A minibinder for a sigma-70 factor

The starting design was a 76-residue minibinder with three helices, the third of which lay along a largely helical surface of an RNA polymerase sigma-70 factor from Micromonosporaceae. Whether each mutation strengthened or weakened binding was predicted by computation, as were the structures, and none of it was checked by measurement.

Target sequence: MDLETRQDFTAFVGARSHALFRTALALTGHRQQAEDLLQTVLAKAYRHWGKVRHGQPEAYLRRALYREQVSWWRRPMRSREVVTDRLPDVASTDLTGRVDLSMALRASLDRLAPKQRAVLVLRYLEDLSDEEIADILRCKPTTVRSQAARALDRIRTLCPELTHLAAQEVHQ

Starting design: MSDKDFLDFIISAFEDLKKEISSSDFSKEDKEEGERFARYQIKFLKEKGESGDLDPDILVKSYTRYNLMANSFFNV

Predicted starting complex, target first:
């Protein structure tokens, strides 16, 4: 890689790595996994930067994050090994109902399959259409819709307070 | 908890998130992105409350969106 292309990569990373890291953190739910995901994607992009820089490099890297994360749920447990630098369950303190609901929903999000989490992130955080998500994940739009529905059903099951609200729509 | 109470709860959650982002050590660009996201969600939810068009499915989705955004900034 020539000097100009390397300098352009370094400038891009300096400008955009925090935004890309937030996407990686949303996809993985865990800081160390997000760092590993971003490092892997940036290393792969570096090898091809001469071509990538002339297109839409941030859009390319976001798609690479999405695709790389999905590929990781097929890998051996080595990459999913529990790192204990975060406290496990907090012993329930006498918290407000709002804090309890947030903790329950977060725990529910952490229990989603990686593909289901990715679909929710792409749909609700990145605000992508089902067709765009299907293209990124290399599946059909009907698969995107079914994965989103399964993810929301799993959340409703794990967080009964939300089930009360969702069930009202069905009966109307 | 009524749908209106849940709506107000989610709006309050986004307001608090916006405040936490504003007071954080994130870059100006990162703060502006997160604050804009929160402002759009608050406006959307307030409009739903004013119209009386409270869709429980939209409320669950909005709270999920809140938690994903909060996790992307402050997940630890």
């Amino acid at each position: 890689m020539d000097l100009e292309t390397r300098q352009d990569f370094t400038a891009f990373v300096g400008a955009r790595s925090h935004a890309l890291f937030r996407t990686a953190l949303a996809l993985t739910g865990h800081r160390q996994q997000a760092e590993d995901l971003l490092q892997t994607v940036l290393a792969k992009a570096y090898r091809h930067w001469g071509k990538v820089r002339h297109g839409q490099p941030e859009a390319y890297l976001r798609r690479a994050l999405y695709r790389e994360q999905v590929s990781w749920w097929r890998r051996p447990m080595r990459s999913r090994e529990v790192v204990t630098d975060r406290l496990p369950d907090v012993a329930s303190t006498d918290l407000t109902g709002r804090v309890d609901l947030s903790m329950a929903l977060r725990a529910s999000l952490d229990r989603l399959a990686p593909k289901q989490r990715a679909v929710l992130v792409l749909r609700y955080l990145e605000d992508l259409s089902d067709e765009e998500i299907a293209d990124i994940l290399r599946c059909k739009p009907t698969t995107v819709r079914s994965q989103a529905a399964r993810a929301l059903d799993r959340i409703r099951t794990l967080c009964p307070e939300l089930t009360h609200l969702a069930a009202q729509e069905v009966h109307q | 908890m009524s749908d209106k109470d849940f709506l107000d709860f989610i709006i309050s959650a986004f307001e608090d998130l916006k405040k936490e982002i504003s007071s954080s050590d994130f870059s100006k660009e990162d703060k502006e992105e997160g604050e804009r996201f929160a402002r759009y969600q608050i406006k959307f939810l307030k409009e739903k409350g004013e119209s009386g068009d409270l869709d429980p499915d939209i409320l669950v989705k909005s709270y999920t969106r809140y938690n994903l955004m909060a996790n992307s900034f402050f997940n630890v």

On the binder's third helix, Tyr63 rested against the target's Leu101 and Leu105, Leu68 against Leu109, Leu120 and Val121, and Lys61 and Arg65 against Tyr124. Phe6 and Phe9 of the first helix also covered target leucines. Salt bridges joined the binder's Asp16 to Arg98, Asp30 and Glu33 to Arg22, and Asp57 to Arg156. Each candidate was made from, and compared with, the best design so far, called the parent sequence.

The first candidate carried P56F, which left predicted affinity about unchanged. Pro56, on the binder's third helix, had only grazed the target's Ala166 and Glu169, whereas phenylalanine lay against Arg156 and Ala166. The binder's Leu68 meanwhile lost touch with Leu109 and Leu120, which may have offset the gain. The mutation was not kept.

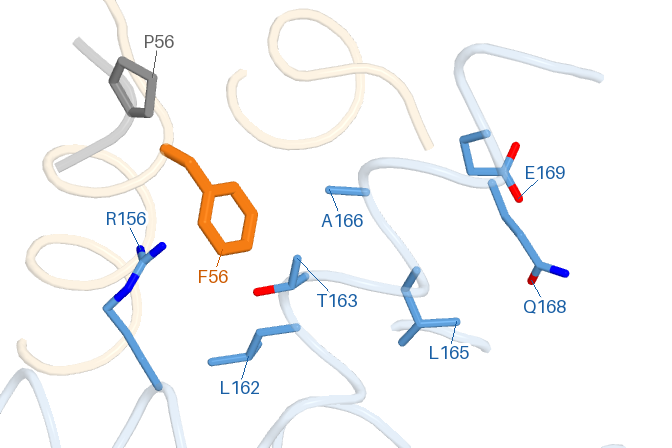
P56F beside the target's Arg156, Ala166 and Glu169, with the old side chain in gray, the new one in orange and target residues in blue. These views use one predicted model apiece and draw its polar contacts as dashes; the text follows the consensus of the predictions, so the two can differ.

What S12F/L68M/S72N did was reduce predicted binding. In the parent sequence, Ser12 had hydrogen-bonded to the target's Arg98, Leu68 had sat among aliphatic side chains, and Ser72 had lain against Arg22. The candidate could not be placed reliably on the target, so its new contacts were unknown and no single mutation could be blamed.

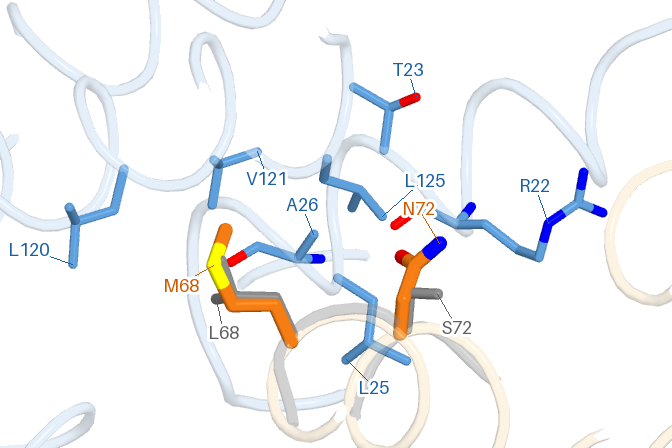
L68M and S72N, laid onto the earlier design's pose, near the target's Arg22, Leu120, Val121 and Leu125.

With A13Q, the candidate roughly matched the parent sequence in computed binding. Alanine and glutamine alike only brushed the target's Arg98 from the first helix, so the longer polar side chain apparently found little to do. It was set aside.

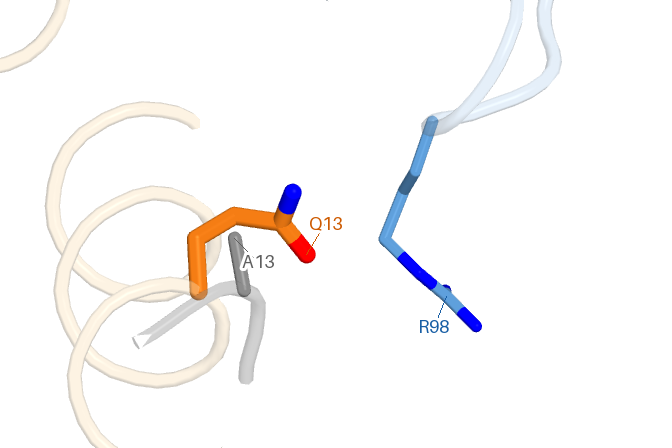
A13Q next to the target's Arg98.

When V60L was modeled, it appeared to enhance binding. Val60, on the third helix, had touched the target's Leu162, while leucine reached Leu152 and Arg156. The extra carbon probably let it meet the nonpolar stem of the arginine, and leucine also suits a helix better than valine does. Elsewhere, the binder's Asn67 gained a hydrogen bond to Ser102. This candidate became the parent sequence.

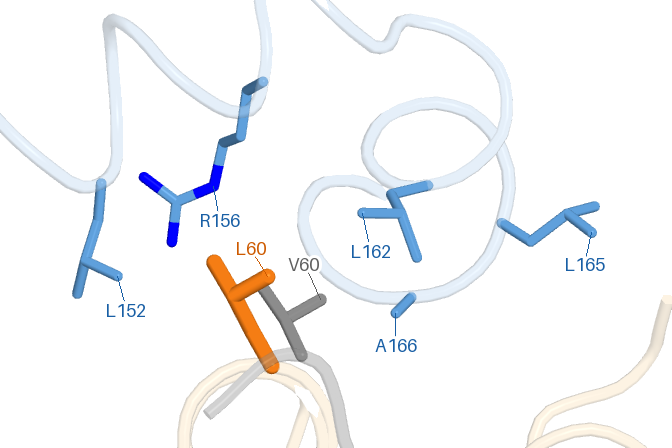
V60L among the target's Leu152, Arg156 and Leu162.

For F6L/M69W/F73L, predicted binding was lower. Leu6 kept the contact with the target's Leu162 and added Leu165, Leu73 stayed against Arg22, and Trp69 spanned Arg22 and Leu125 where methionine had met only Leu125. However, the binder's Asp30 and Phe37 lost their packing against those same two residues. The bulky indole may have crowded them out, although its effect was not isolated.

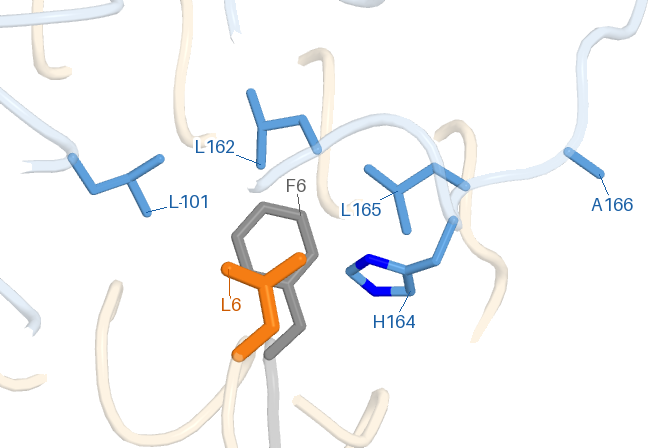
F6L near the target's Leu101, Leu162 and Leu165.

The next mutation was K61E, and the binder's predicted hold became much tighter. Lys61 had leaned on the target's Tyr124, and glutamate kept that contact while adding a hydrogen bond to it. One helical turn away, the binder's Arg65 formed a salt bridge with Asp127, and Ala13 and Asp16 settled against Arg98. A carboxylate is a good partner for a tyrosine hydroxyl, and removing a positive charge probably also suited this arginine-rich surface. K61E was carried forward.

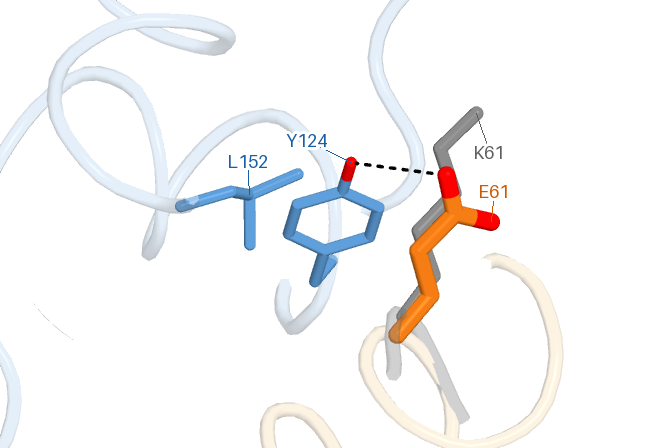
K61E beside the target's Tyr124 and Leu152.

The effect of V76D on predicted affinity was negligible. At the binder's C-terminal tip, valine and aspartate each made only glancing contact with the target's Arg106. The new charge formed no salt bridge, and the parent sequence was retained.

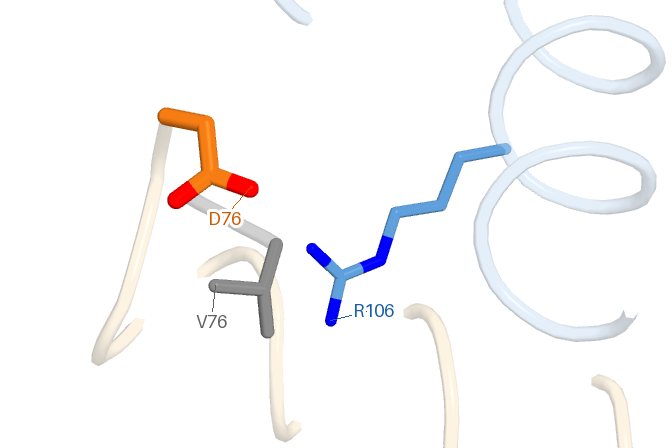
V76D near the target's Arg106, with the old binder laid onto the new pose.

L60M reduced computed binding. Methionine kept the contact with the target's Arg156 but traded Leu152 for Ile155 and Leu162, and the binder's Tyr63 lost its hydrogen bond to Ser102. Hydrophobicity alone was evidently not enough, and the branched end of leucine may have fitted better than a flexible chain.

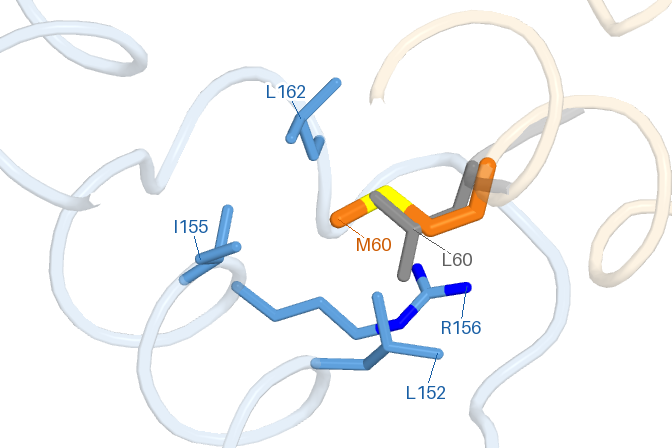
L60M among the target's Leu152, Ile155, Arg156 and Leu162.

Set against L60P, the parent sequence remained the better predicted binder. Proline gave up the target's Leu152 and Arg156 and touched Leu162, much as the original valine had. It was probably too short, and its lack of a backbone amide hydrogen may also have strained the helix.

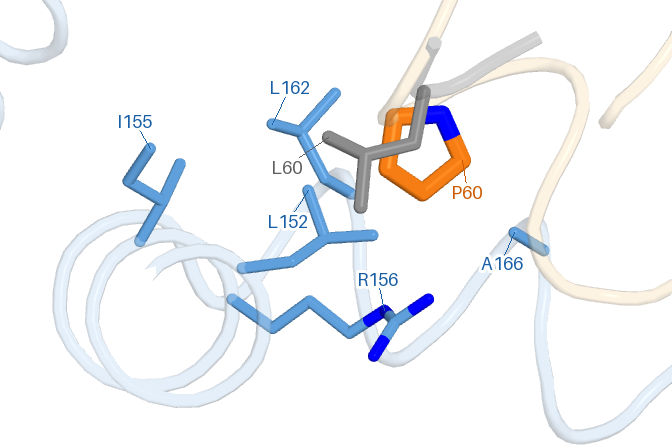
L60P facing the target's Leu152, Arg156 and Leu162.

In the model, L68E appeared to impair binding severely. Leu68 had nestled against the target's Leu120, Val121 and Leu125, and with glutamate no dependable bound arrangement emerged. The likely cause was the cost of stripping water from a charge and burying it among nonpolar side chains.

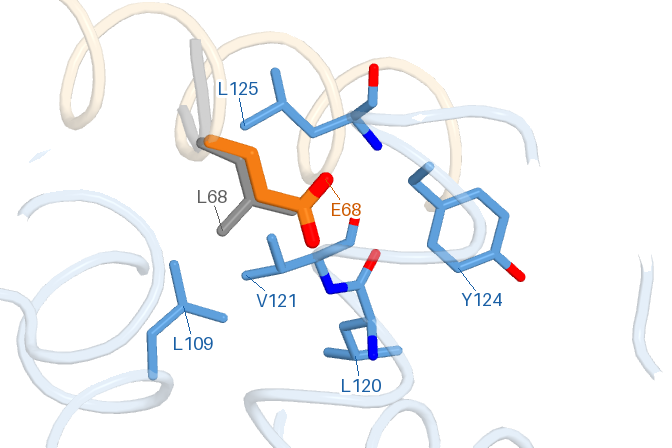
L68E, laid onto the earlier design's pose, facing the target's Leu120, Val121 and Leu125.

For S72E, predicted binding was far lower. Ser72, late in the third helix, had rested on the target's Arg22. Glutamate formed a salt bridge with that arginine and also pressed on Leu125, while the bridge from the binder's Arg65 to Asp127 disappeared. Since Arg22 already had acidic partners in the binder's Asp30 and Glu33, another charge close to a leucine may have cost more than it returned.

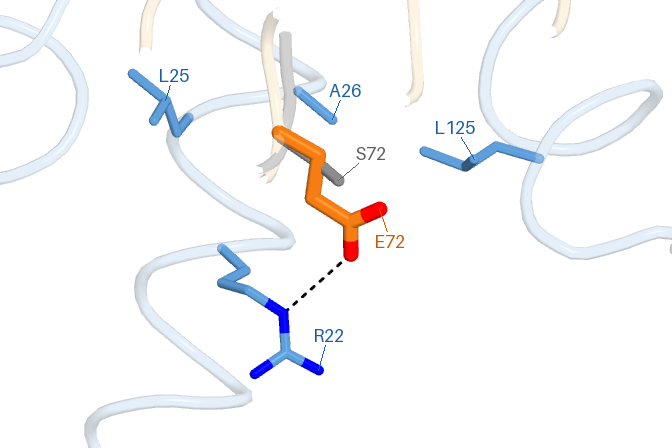
S72E beside the target's Arg22 and Leu125.

The following candidate combined M1E/S72D/V76A, and its computed hold was much looser. Glu1 lost the backbone hydrogen bond that Met1 had made to the target's His164, and Ala76 only skimmed the surface around Leu25. Asp72 gained a salt bridge and a backbone hydrogen bond to Arg22, but the binder's Glu33 lost its own bridge there. This fitted the idea of acids competing for one arginine, though the other mutations may have contributed.

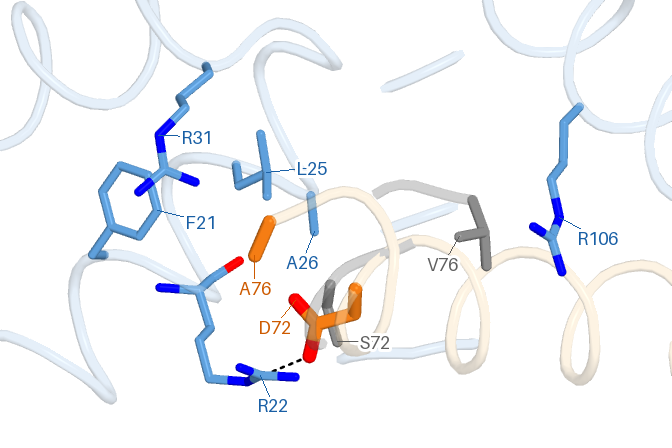
S72D and V76A near the target's Arg22, Leu25, Arg31 and Arg106.

N71I raised predicted affinity. Asn71, near the end of the third helix, had hovered by the target's Leu25, Ala26 and Arg106 without engaging them firmly. Isoleucine made solid contact with Leu25 and Arg106, probably because a branched hydrocarbon suited the leucine and the arginine's stem better than an amide did. The candidate became the parent sequence.

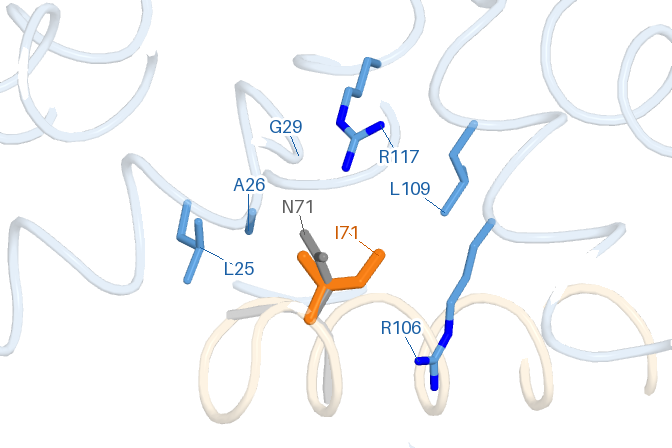
N71I among the target's Leu25, Ala26 and Arg106.

What V76D did on this new background was leave predicted binding about as it was. The backbone of Val76 had hydrogen-bonded to the target's Arg106, whereas Asp76 merely grazed Arg31. That bond apparently counted for little at the chain end, and the mutation was not adopted.

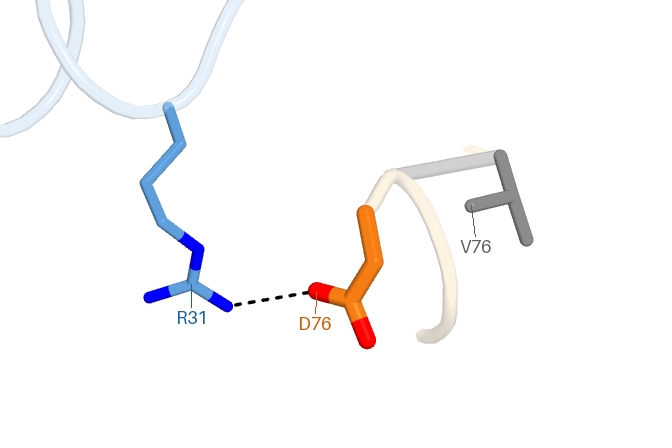
V76D near the target's Arg31, with the old binder laid onto the new pose.

With T64V/N75G/V76D, the candidate outperformed the parent sequence in computed binding. Thr64, in the middle of the third helix, had loosely faced a mostly nonpolar patch, and valine, with a methyl in place of the hydroxyl, packed against the target's Tyr124. In the binder's tail, Gly75 gave up most of asparagine's contact with Leu25, and Asp76 exchanged the backbone bond to Arg106 for a position near the like-charged Asp110. Val64 offered a plausible explanation, but it was never tested alone. All three mutations were carried forward.

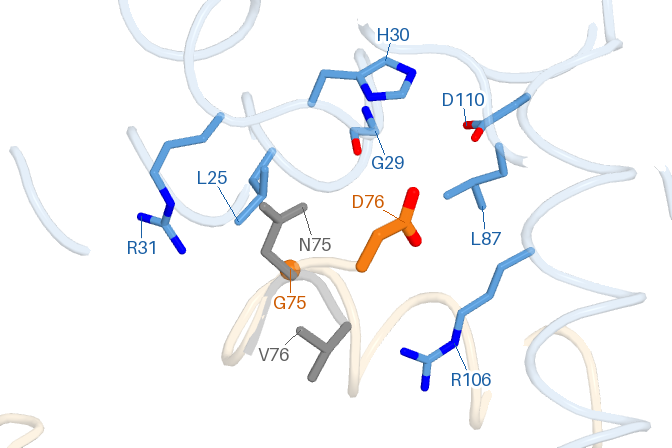
N75G and V76D near the target's Leu25, Arg106 and Asp110.

When N67W was modeled, it appeared to impair binding. Asn67 had hydrogen-bonded to the target's Ser102 and Arg106 while touching Leu105. Tryptophan covered all of these and Leu109 as well, but those hydrogen bonds vanished, along with the one from the binder's Tyr63 to the Ser102 backbone. The added surface apparently did not repay the lost polar pairing.

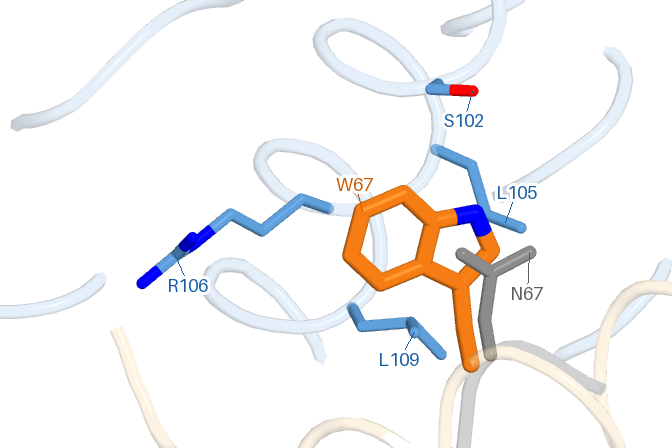
N67W against the target's Ser102, Leu105, Arg106 and Leu109.

For S2T/F9Y/Y63L, predicted binding was about steady. Thr2 lost a faint contact with the target's Leu165. Leu63 preserved the packing on Leu101, Leu105 and Leu162 but could not bond to Ser102, while Tyr9 kept phenylalanine's contacts and added hydrogen bonds to Ser102 and the Arg98 backbone. One hydroxyl may have stood in for the other. The parent sequence was retained.

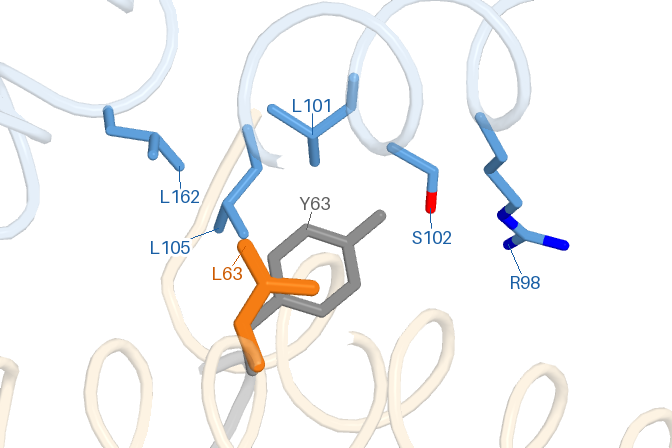
Y63L among the target's Leu101, Ser102, Leu105 and Leu162.

The best design overall carried V60L/K61E/T64V/N71I/N75G/V76D. It had a confidently modeled interface and was predicted to bind far better than the starting design.

Final design: MSDKDFLDFIISAFEDLKKEISSSDFSKEDKEEGERFARYQIKFLKEKGESGDLDPDILLESYVRYNLMAISFFGD

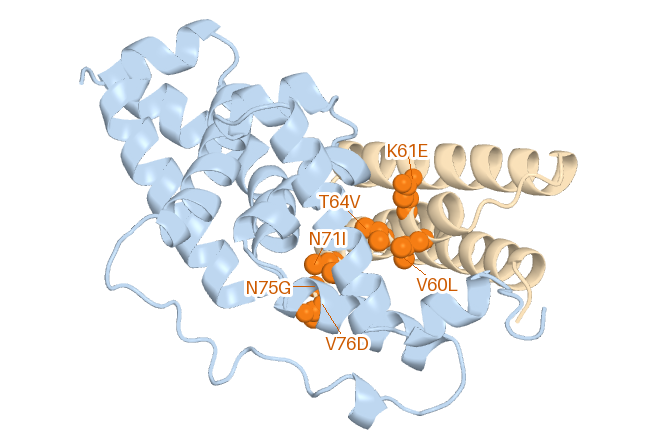
The whole final complex, with the target in pale blue, the binder in pale orange and the side chains that differ from the start as orange spheres.

Taken together, the predictions favored a binder whose third helix carried the interface with branched hydrophobic side chains: Leu60 at the target's Leu152 and Arg156, Leu68 at Leu120, Val121 and Leu125, Ile71 at Leu25 and Arg106, and probably Val64 at Tyr124. Large nonpolar residues at binder positions 6, 9 and 63 covered the leucines around Leu101 and Leu162. Polar groups were favored where they had specific partners, notably Glu61 at the target's Tyr124 and Asn67 at Ser102 and Arg106, and Ser72 was best left small and neutral. The predictions disfavored an acid at binder position 68 or 72, methionine or proline at 60, and tryptophan at 67, while the single mutations at 13, 56 and 76 made little difference.